The site on the phenylacetic acid degradation protein from Fervidicoccus fontis poses a problem of mixed chemistry. Its loops present prolines, acidic groups and threonines, while the neighbouring helices set hydrophobic side chains beside charged ones. A binder has to cover the greasy surfaces without leaving buried polar groups short of partners.

Target sequence: MSEAINKSEIREKIIEALKGVYDPEIPVNIYDLGLIYEIQVNDDMSVYIRMGLTTPFCPMVSSIVSVVEEEVEKKLSSLGFKKVYVDIDISKPWSAKMITKEGREQLKSIYGYDIVEEMIKREEEMMSSEKT

The starting binder, a nanobody (VHH): QVQLVESGGGLVQAGGSLRLSCAASGITVKLYTMAWYRQDPGKQRALVARIYVLGTLEYDDSVKGRFTISRDNAKNTVHLQMNSLKPEDTAVYYCNAYLKPLLENYWGQGTQVTVSS

The two are predicted to dock like this:
Amino acid sequence: MSEAINKSEIREKIIEALKGVYDPEIPVNIYDLGLIYEIQVNDDMSVYIRMGLTTPFCPMVSSIVSVVEEEVEKKLSSLGFKKVYVDIDISKPWSAKMITKEGREQLKSIYGYDIVEEMIKREEEMMSSEKT
Amino acid sequence: QVQLVESGGGLVQAGGSLRLSCAASGITVKLYTMAWYRQDPGKQRALVARIYVLGTLEYDDSVKGRFTISRDNAKNTVHLQMNSLKPEDTAVYYCNAYLKPLLENYWGQGTQVTVSS
């Protein structure tokens, strides 16, 4: 009973840490960008995170992975967690449709218009032209 | 009509300093990833320094500790302070503005920096 509650609380702390990590080129945190595909809290006091990238060949990937590992490790260090494993999954391309409602509102506030709507329109136009 | 106009280049002795300026119109520099690139004859442009929308900085290893990129949102300008200049810093320097969400990429016309020994 207490262990099940602890894992749920630990997952929420991990999400808090992830919301503090920002993409350097799209000014929204990586959680609200829709980049976090899986969070697994293991009984051996390790954490597994599977995440995507907004660009499949991002030169910043190792920097972003390091920041994620560091921020989650800091958030959980007092609870005995020591190992955070981050797996990058580019098997499906990221889409602006994956951005959360919160992320979309933040981008609208920063840019002064619904830039996510424009991103989706451009993605759809590109896919339509490729079906020839 | 986006324009990026570089200034502040010129001839300088090794060990000297220059301050490059990029005046932007048609965009607001605080909403773009701003950068300085350099170009050597016959080569592709190479990143020198970048300032991201949220203020994170990136420098090429060869200029760390010598160059500083900054942004003045009130004047809508970006600067590159170039200290301890070396002959190998000689190049044409370009201002760049990039809007990742919409893949919009703009370039200035460049300013020549020449460092004599």

Numbering runs sequentially along each chain, not by an antibody scheme. All complexes here are computer models, and all outcomes are predicted from them rather than measured.

At the start, the binder's L31 in CDR1 and L99 in CDR3 lean on target Y111. In CDR2, Y52, V53 and L54 cover the target's Y22–P27 loop. In CDR3, K100 forms a salt bridge with target E25 and a hydrogen bond with target T55, P101 and L102 meet target I115 and M119, and E104 pairs with target R122. Each design mutates the incumbent, the best binder so far, and is compared with it.

Design 1: what do L54D and T56S in CDR2 do?

Result: The pair is predicted to strengthen binding. L54 lies against target Y22 and P27, whereas D54 sits against target P24 and forms a backbone-to-backbone hydrogen bond with it. S56 grazes target M60, where T56 has no steady contact. Binder T33 gains a hydrogen bond to target E25 and binder E58 meets target P59, although K100 loses its salt bridge. CDR2 may settle better on the target loop, but neither mutation can be credited alone. Both carry forward.

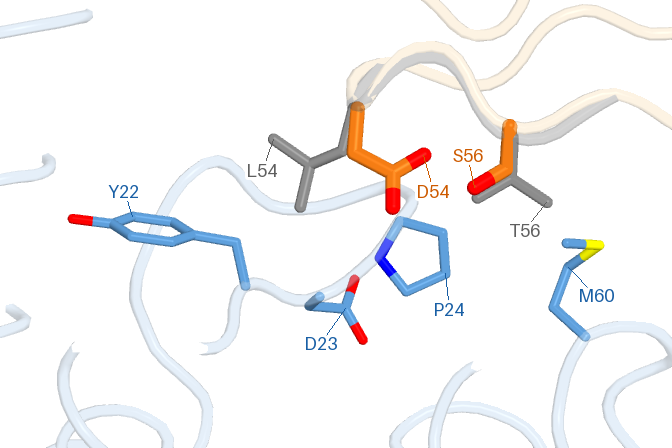
L54D and T56S near target Y22, D23, P24 and M60, with the old binder laid onto the new pose, old side chains gray, new ones orange and target residues blue. These views use one predicted model apiece and draw its polar contacts as dashes; the description keeps to bonds found in a majority of the models.

Design 2: how does CDR2 respond to Y52P and L57M?

Result: The design underperforms badly in silico. The ring of Y52 spans target P24, E25 and M60, while proline only brushes P24, and M57 loses leucine's faint touch on M60. Binder V53 also loses its backbone hydrogen bond to target P24. Proline probably removes useful surface and constrains the loop, though its effect is not isolated.

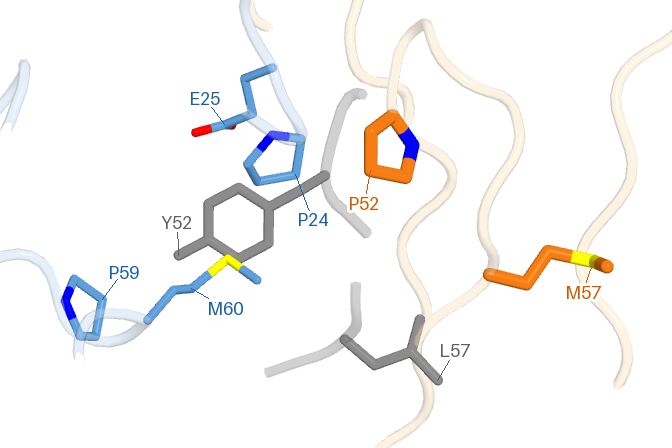
Y52P and L57M beside target P24, E25, P59 and M60.

Design 3: what follows from K100T and E104D in CDR3?

Result: Binding is predicted to weaken greatly. K100 runs along target E25, I26 and T54 and hydrogen-bonds to target T55, but the shorter threonine reaches only E25, with which it forms a hydrogen bond. D104 keeps the salt bridge to target R122, so the missing lysine is the likelier cause.

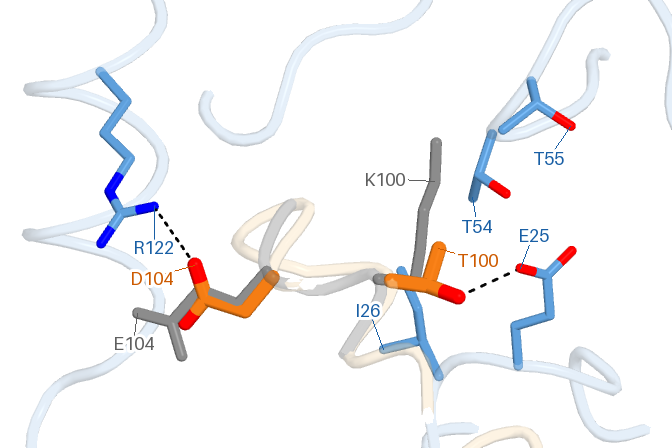
K100T and E104D with target E25, I26, T54, T55 and R122.

Design 4: what about Y52I in CDR2 with P101M in CDR3?

Result: This combination underperforms the incumbent in silico. M101 keeps proline's contacts and adds target L107 and Y111, but I52 loses target M60. The hydrogen bonds from binder T33 and V53 to the target loop also disappear. Losses on the loop side may outweigh the added hydrophobic contact with the helices.

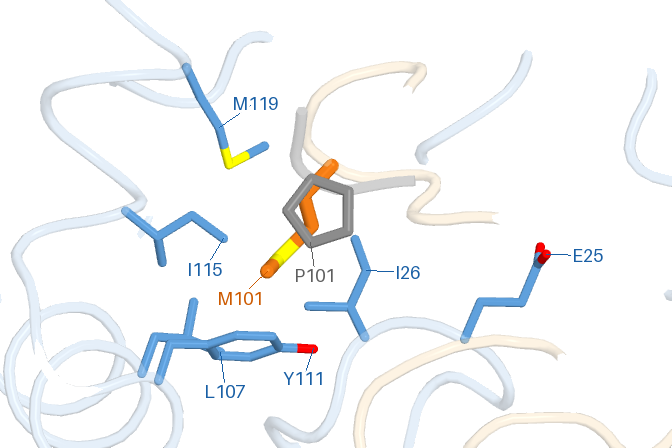
P101M among target I26, L107, Y111, I115 and M119.

Design 5: how does L102I in CDR3 fare?

Result: The mutation is predicted to weaken binding. Both isomers touch target I115, E118 and R122, and both hydrogen-bond to R122 through the backbone, but isoleucine misses target M119. Binder E58 also leaves target P59. Since the side chains are alike in size and greasiness, branching closer to the backbone probably fits less well here.

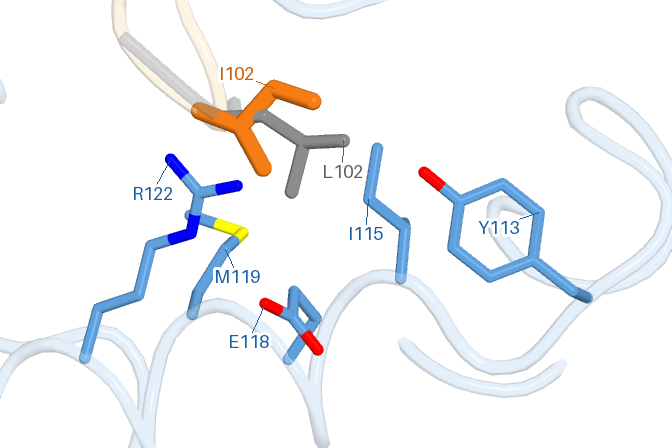
L102I against target I115, E118, M119 and R122.

Design 6: what happens with L31K in CDR1 and D54T in CDR2?

Result: Predicted binding weakens. The new threonine preserves aspartate's contact and backbone hydrogen bond with target P24. L31 rests on target I110 and Y111, whereas K31 retains only Y111, and binder T33 loses its bond to target E25. A charged side chain may suit this hydrophobic patch poorly, but either mutation could be responsible.

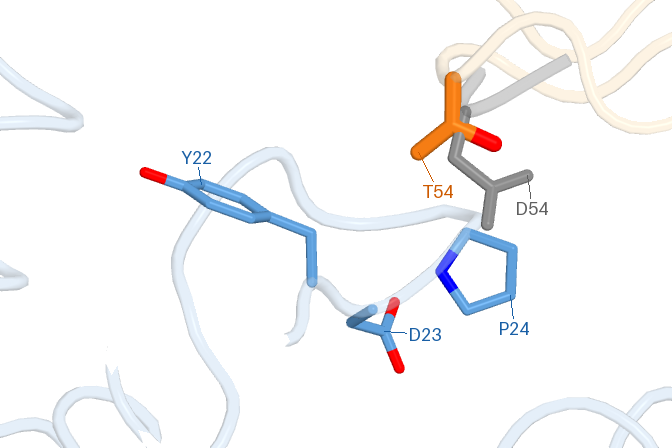
D54T next to target Y22, D23 and P24.

Design 7: what comes of D54L in CDR2 with K100I in CDR3?

Result: In silico, the design underperforms. The restored leucine returns to target Y22 and P27, and the backbone hydrogen bonds from binder positions 54 and 53 to target P24 vanish. I100 touches only target E25 and has no side-chain donor to replace lysine's bond to target T55. Both losses plausibly contribute.

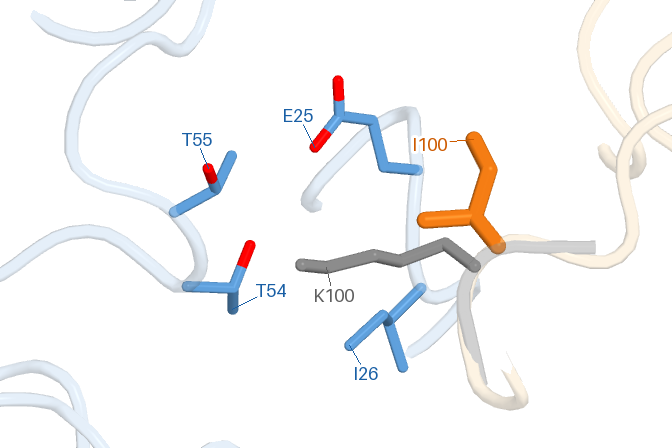
K100I near target E25, I26, T54 and T55.

Design 8: what is the effect of L31S in CDR1 and Y52F in CDR2?

Result: Together they are predicted to weaken binding. S31 gains a backbone hydrogen bond to target Y111 but gives up target I110. F52 keeps tyrosine's packing partners, yet binder T33 loses its bond to target E25 and binder E58 leaves target P59. Either the smaller residue at 31 or the missing hydroxyl at 52 could matter.

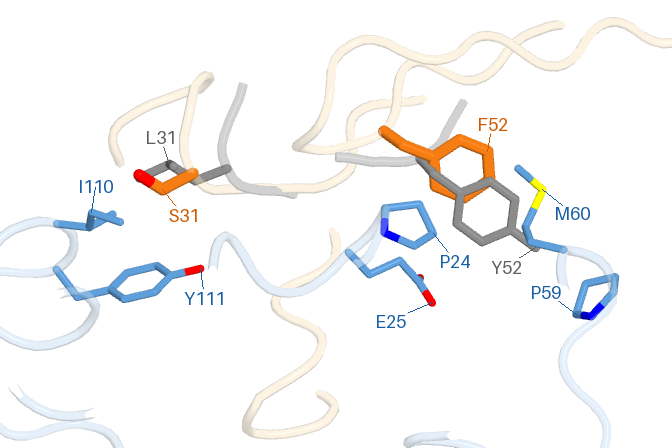
Y52F and L31S with target P24, E25, P59, M60, I110 and Y111.

Design 9: how do T28P in CDR1 and P101V in CDR3 fare?

Result: The design outperforms the incumbent in silico. V101 keeps proline's contacts with target I26, I115 and M119 and adds target Y111. Binder position 28 has no steady target contact before or after. Valine may fill the hydrophobic patch more fully, though P28 could also help by stiffening CDR1. Both mutations carry forward.

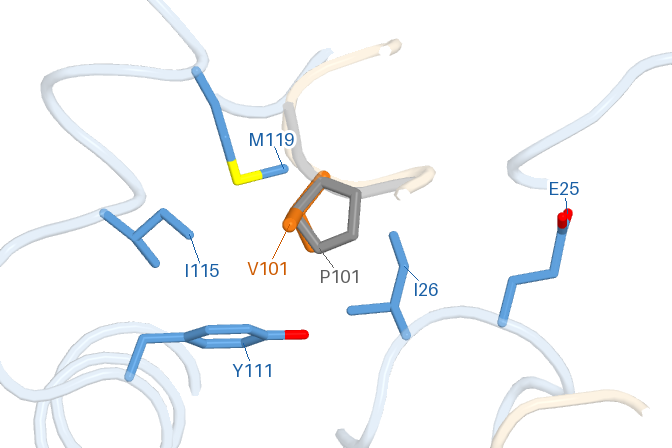
P101V among target I26, Y111, I115 and M119.

Design 10: what do L31T in CDR1 and K100V in CDR3 bring?

Result: They are predicted to weaken binding sharply. In the incumbent, L31 covers target I110 and Y111, and K100 hydrogen-bonds to target T55 and the backbone of target T54. The mutant cannot be placed reliably on the target, so there are no new contacts to explain the drop, although valine's side chain could not make those bonds.

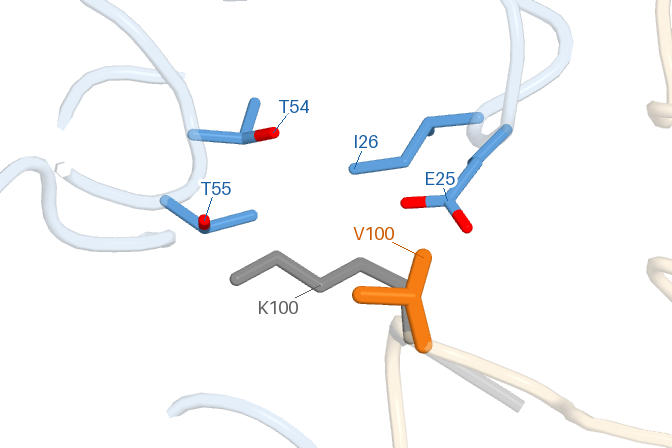
K100V with target E25, I26, T54 and T55.

Design 11: what happens when Y52I in CDR2 joins E104R in CDR3?

Result: The pair underperforms by a wide margin in silico. I52 keeps target P24 but loses target E25 and M60. R104 trades the salt bridge with target R122 for one with target E118, which leaves its positive charge close to R122. Repulsion and poorer coverage of the loops are both plausible costs.

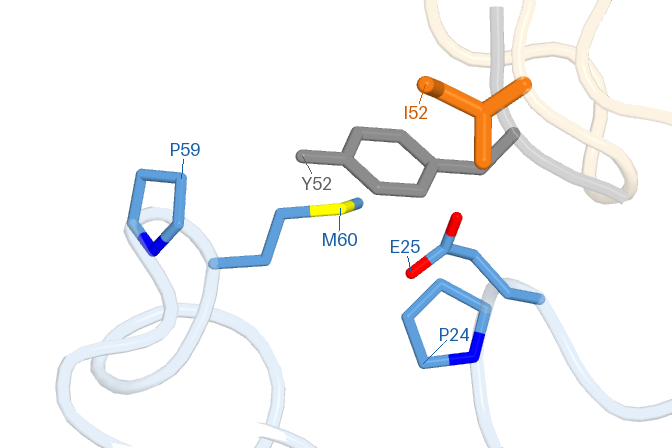
Y52I beside target P24, E25, P59 and M60.

Design 12: what does D54N in CDR2 do?

Result: It is predicted to strengthen binding. N54 retains aspartate's contact and backbone hydrogen bond with target P24, adds contact with target D23, and hydrogen-bonds to the backbone of target Y22. The amide can donate a hydrogen bond, unlike a carboxylate, and brings no negative charge to this acidic loop, which probably explains the gain. N54 carries forward.

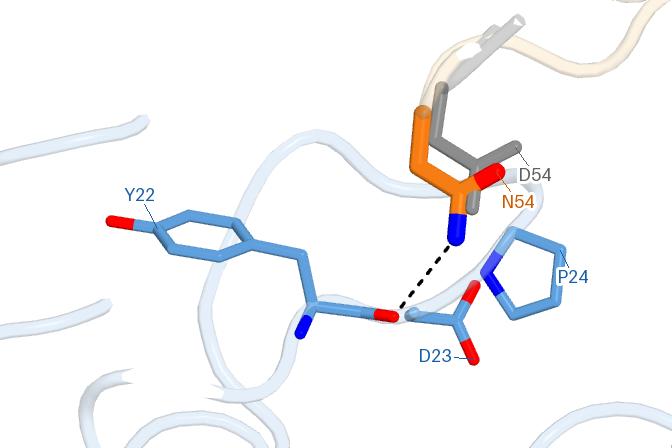
D54N next to target Y22, D23 and P24.

Design 13: how does V53I in CDR2 compare?

Result: Predicted binding is essentially unchanged. Like valine, isoleucine lies against target E25 and P27 and hydrogen-bonds to target P24 through the backbone. The extra carbon finds no new partner, and binder N54 loses its own backbone bond to P24. The incumbent keeps V53.

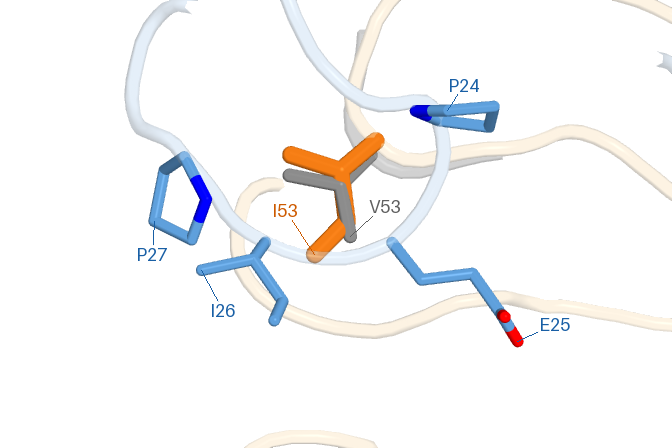
V53I along target P24, E25, I26 and P27.

Design 14: what follows from K100H in CDR3?

Result: The mutant underperforms severely in silico. Histidine still touches target E25 and I26 but loses lysine's contact with target T54, along with the hydrogen bonds to that residue's backbone and to target T55. This single mutation suggests that lysine's long, flexible chain delivers a donor where a shorter, rigid ring cannot.

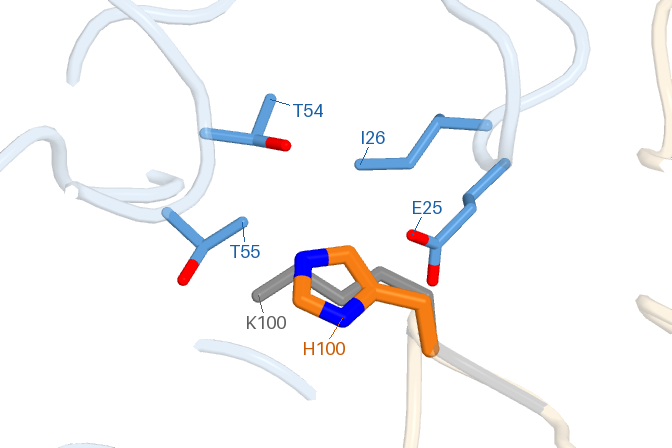
K100H near target E25, I26, T54 and T55.

Design 15: what is the effect of T33F in CDR1?

Result: It is predicted to weaken binding greatly. In the incumbent, T33 only skims target E25, and with F33 the model finds no trustworthy arrangement of the complex. The contacts do not explain so large a loss, though a bulky ring may lack room here.

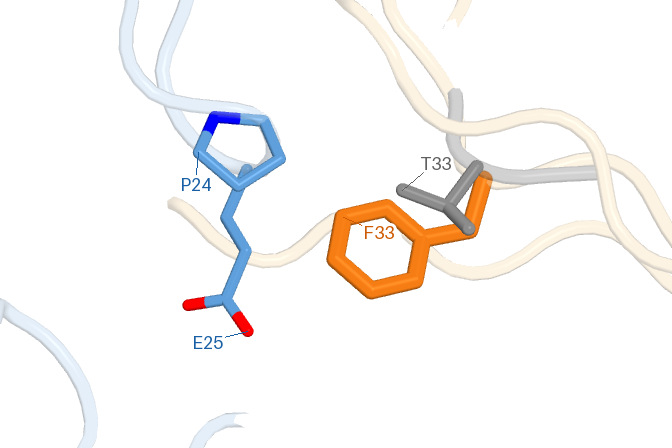
T33F with target P24 and E25.

The best binder overall is design 12, which carries T28P, L54N, T56S and P101V relative to the start. It far outperforms the starting nanobody in silico, and its interface is modelled with confidence.

Final sequence: QVQLVESGGGLVQAGGSLRLSCAASGIPVKLYTMAWYRQDPGKQRALVARIYVNGSLEYDDSVKGRFTISRDNAKNTVHLQMNSLKPEDTAVYYCNAYLKVLLENYWGQGTQVTVSS

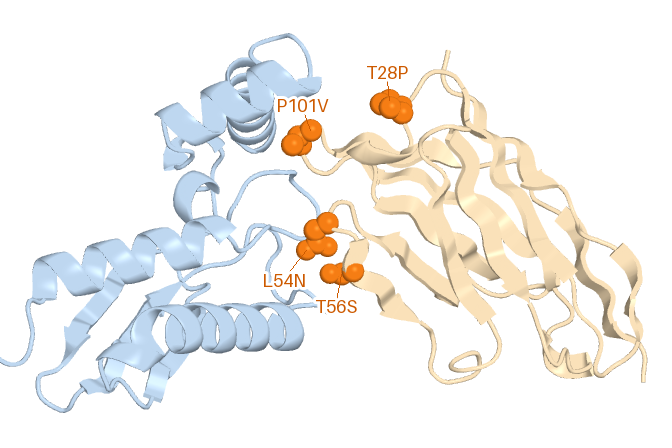
The whole final complex, with the target pale blue, the binder pale orange and the side chains that differ from the start as orange spheres.

On the target's loops, the predictions favor well-placed hydrogen bonds. Binder position 54 does best with asparagine, a neutral donor to the backbone of target Y22, beside valine or isoleucine at 53. Binder position 100 favors lysine, reaching target T54 and T55. Its salt bridge with target E25 is a poor guide, since it returns in several underperforming designs. Tyrosine appears preferred at binder position 52, across target P24, E25 and M60, though it is never mutated alone.

On the helices, the predictions favor hydrophobic side chains of matching shape: binder L31 on target I110 and Y111, binder V101 among target I26, Y111, I115 and M119, and binder L102 against target I115, with an acidic residue at 104 facing target R122. Single mutations argue against histidine at binder position 100, phenylalanine at 33 and isoleucine at 102. Paired mutations, less conclusively, argue against short side chains at 100, polar ones at 31, replacing Y52 and placing a positive charge at 104.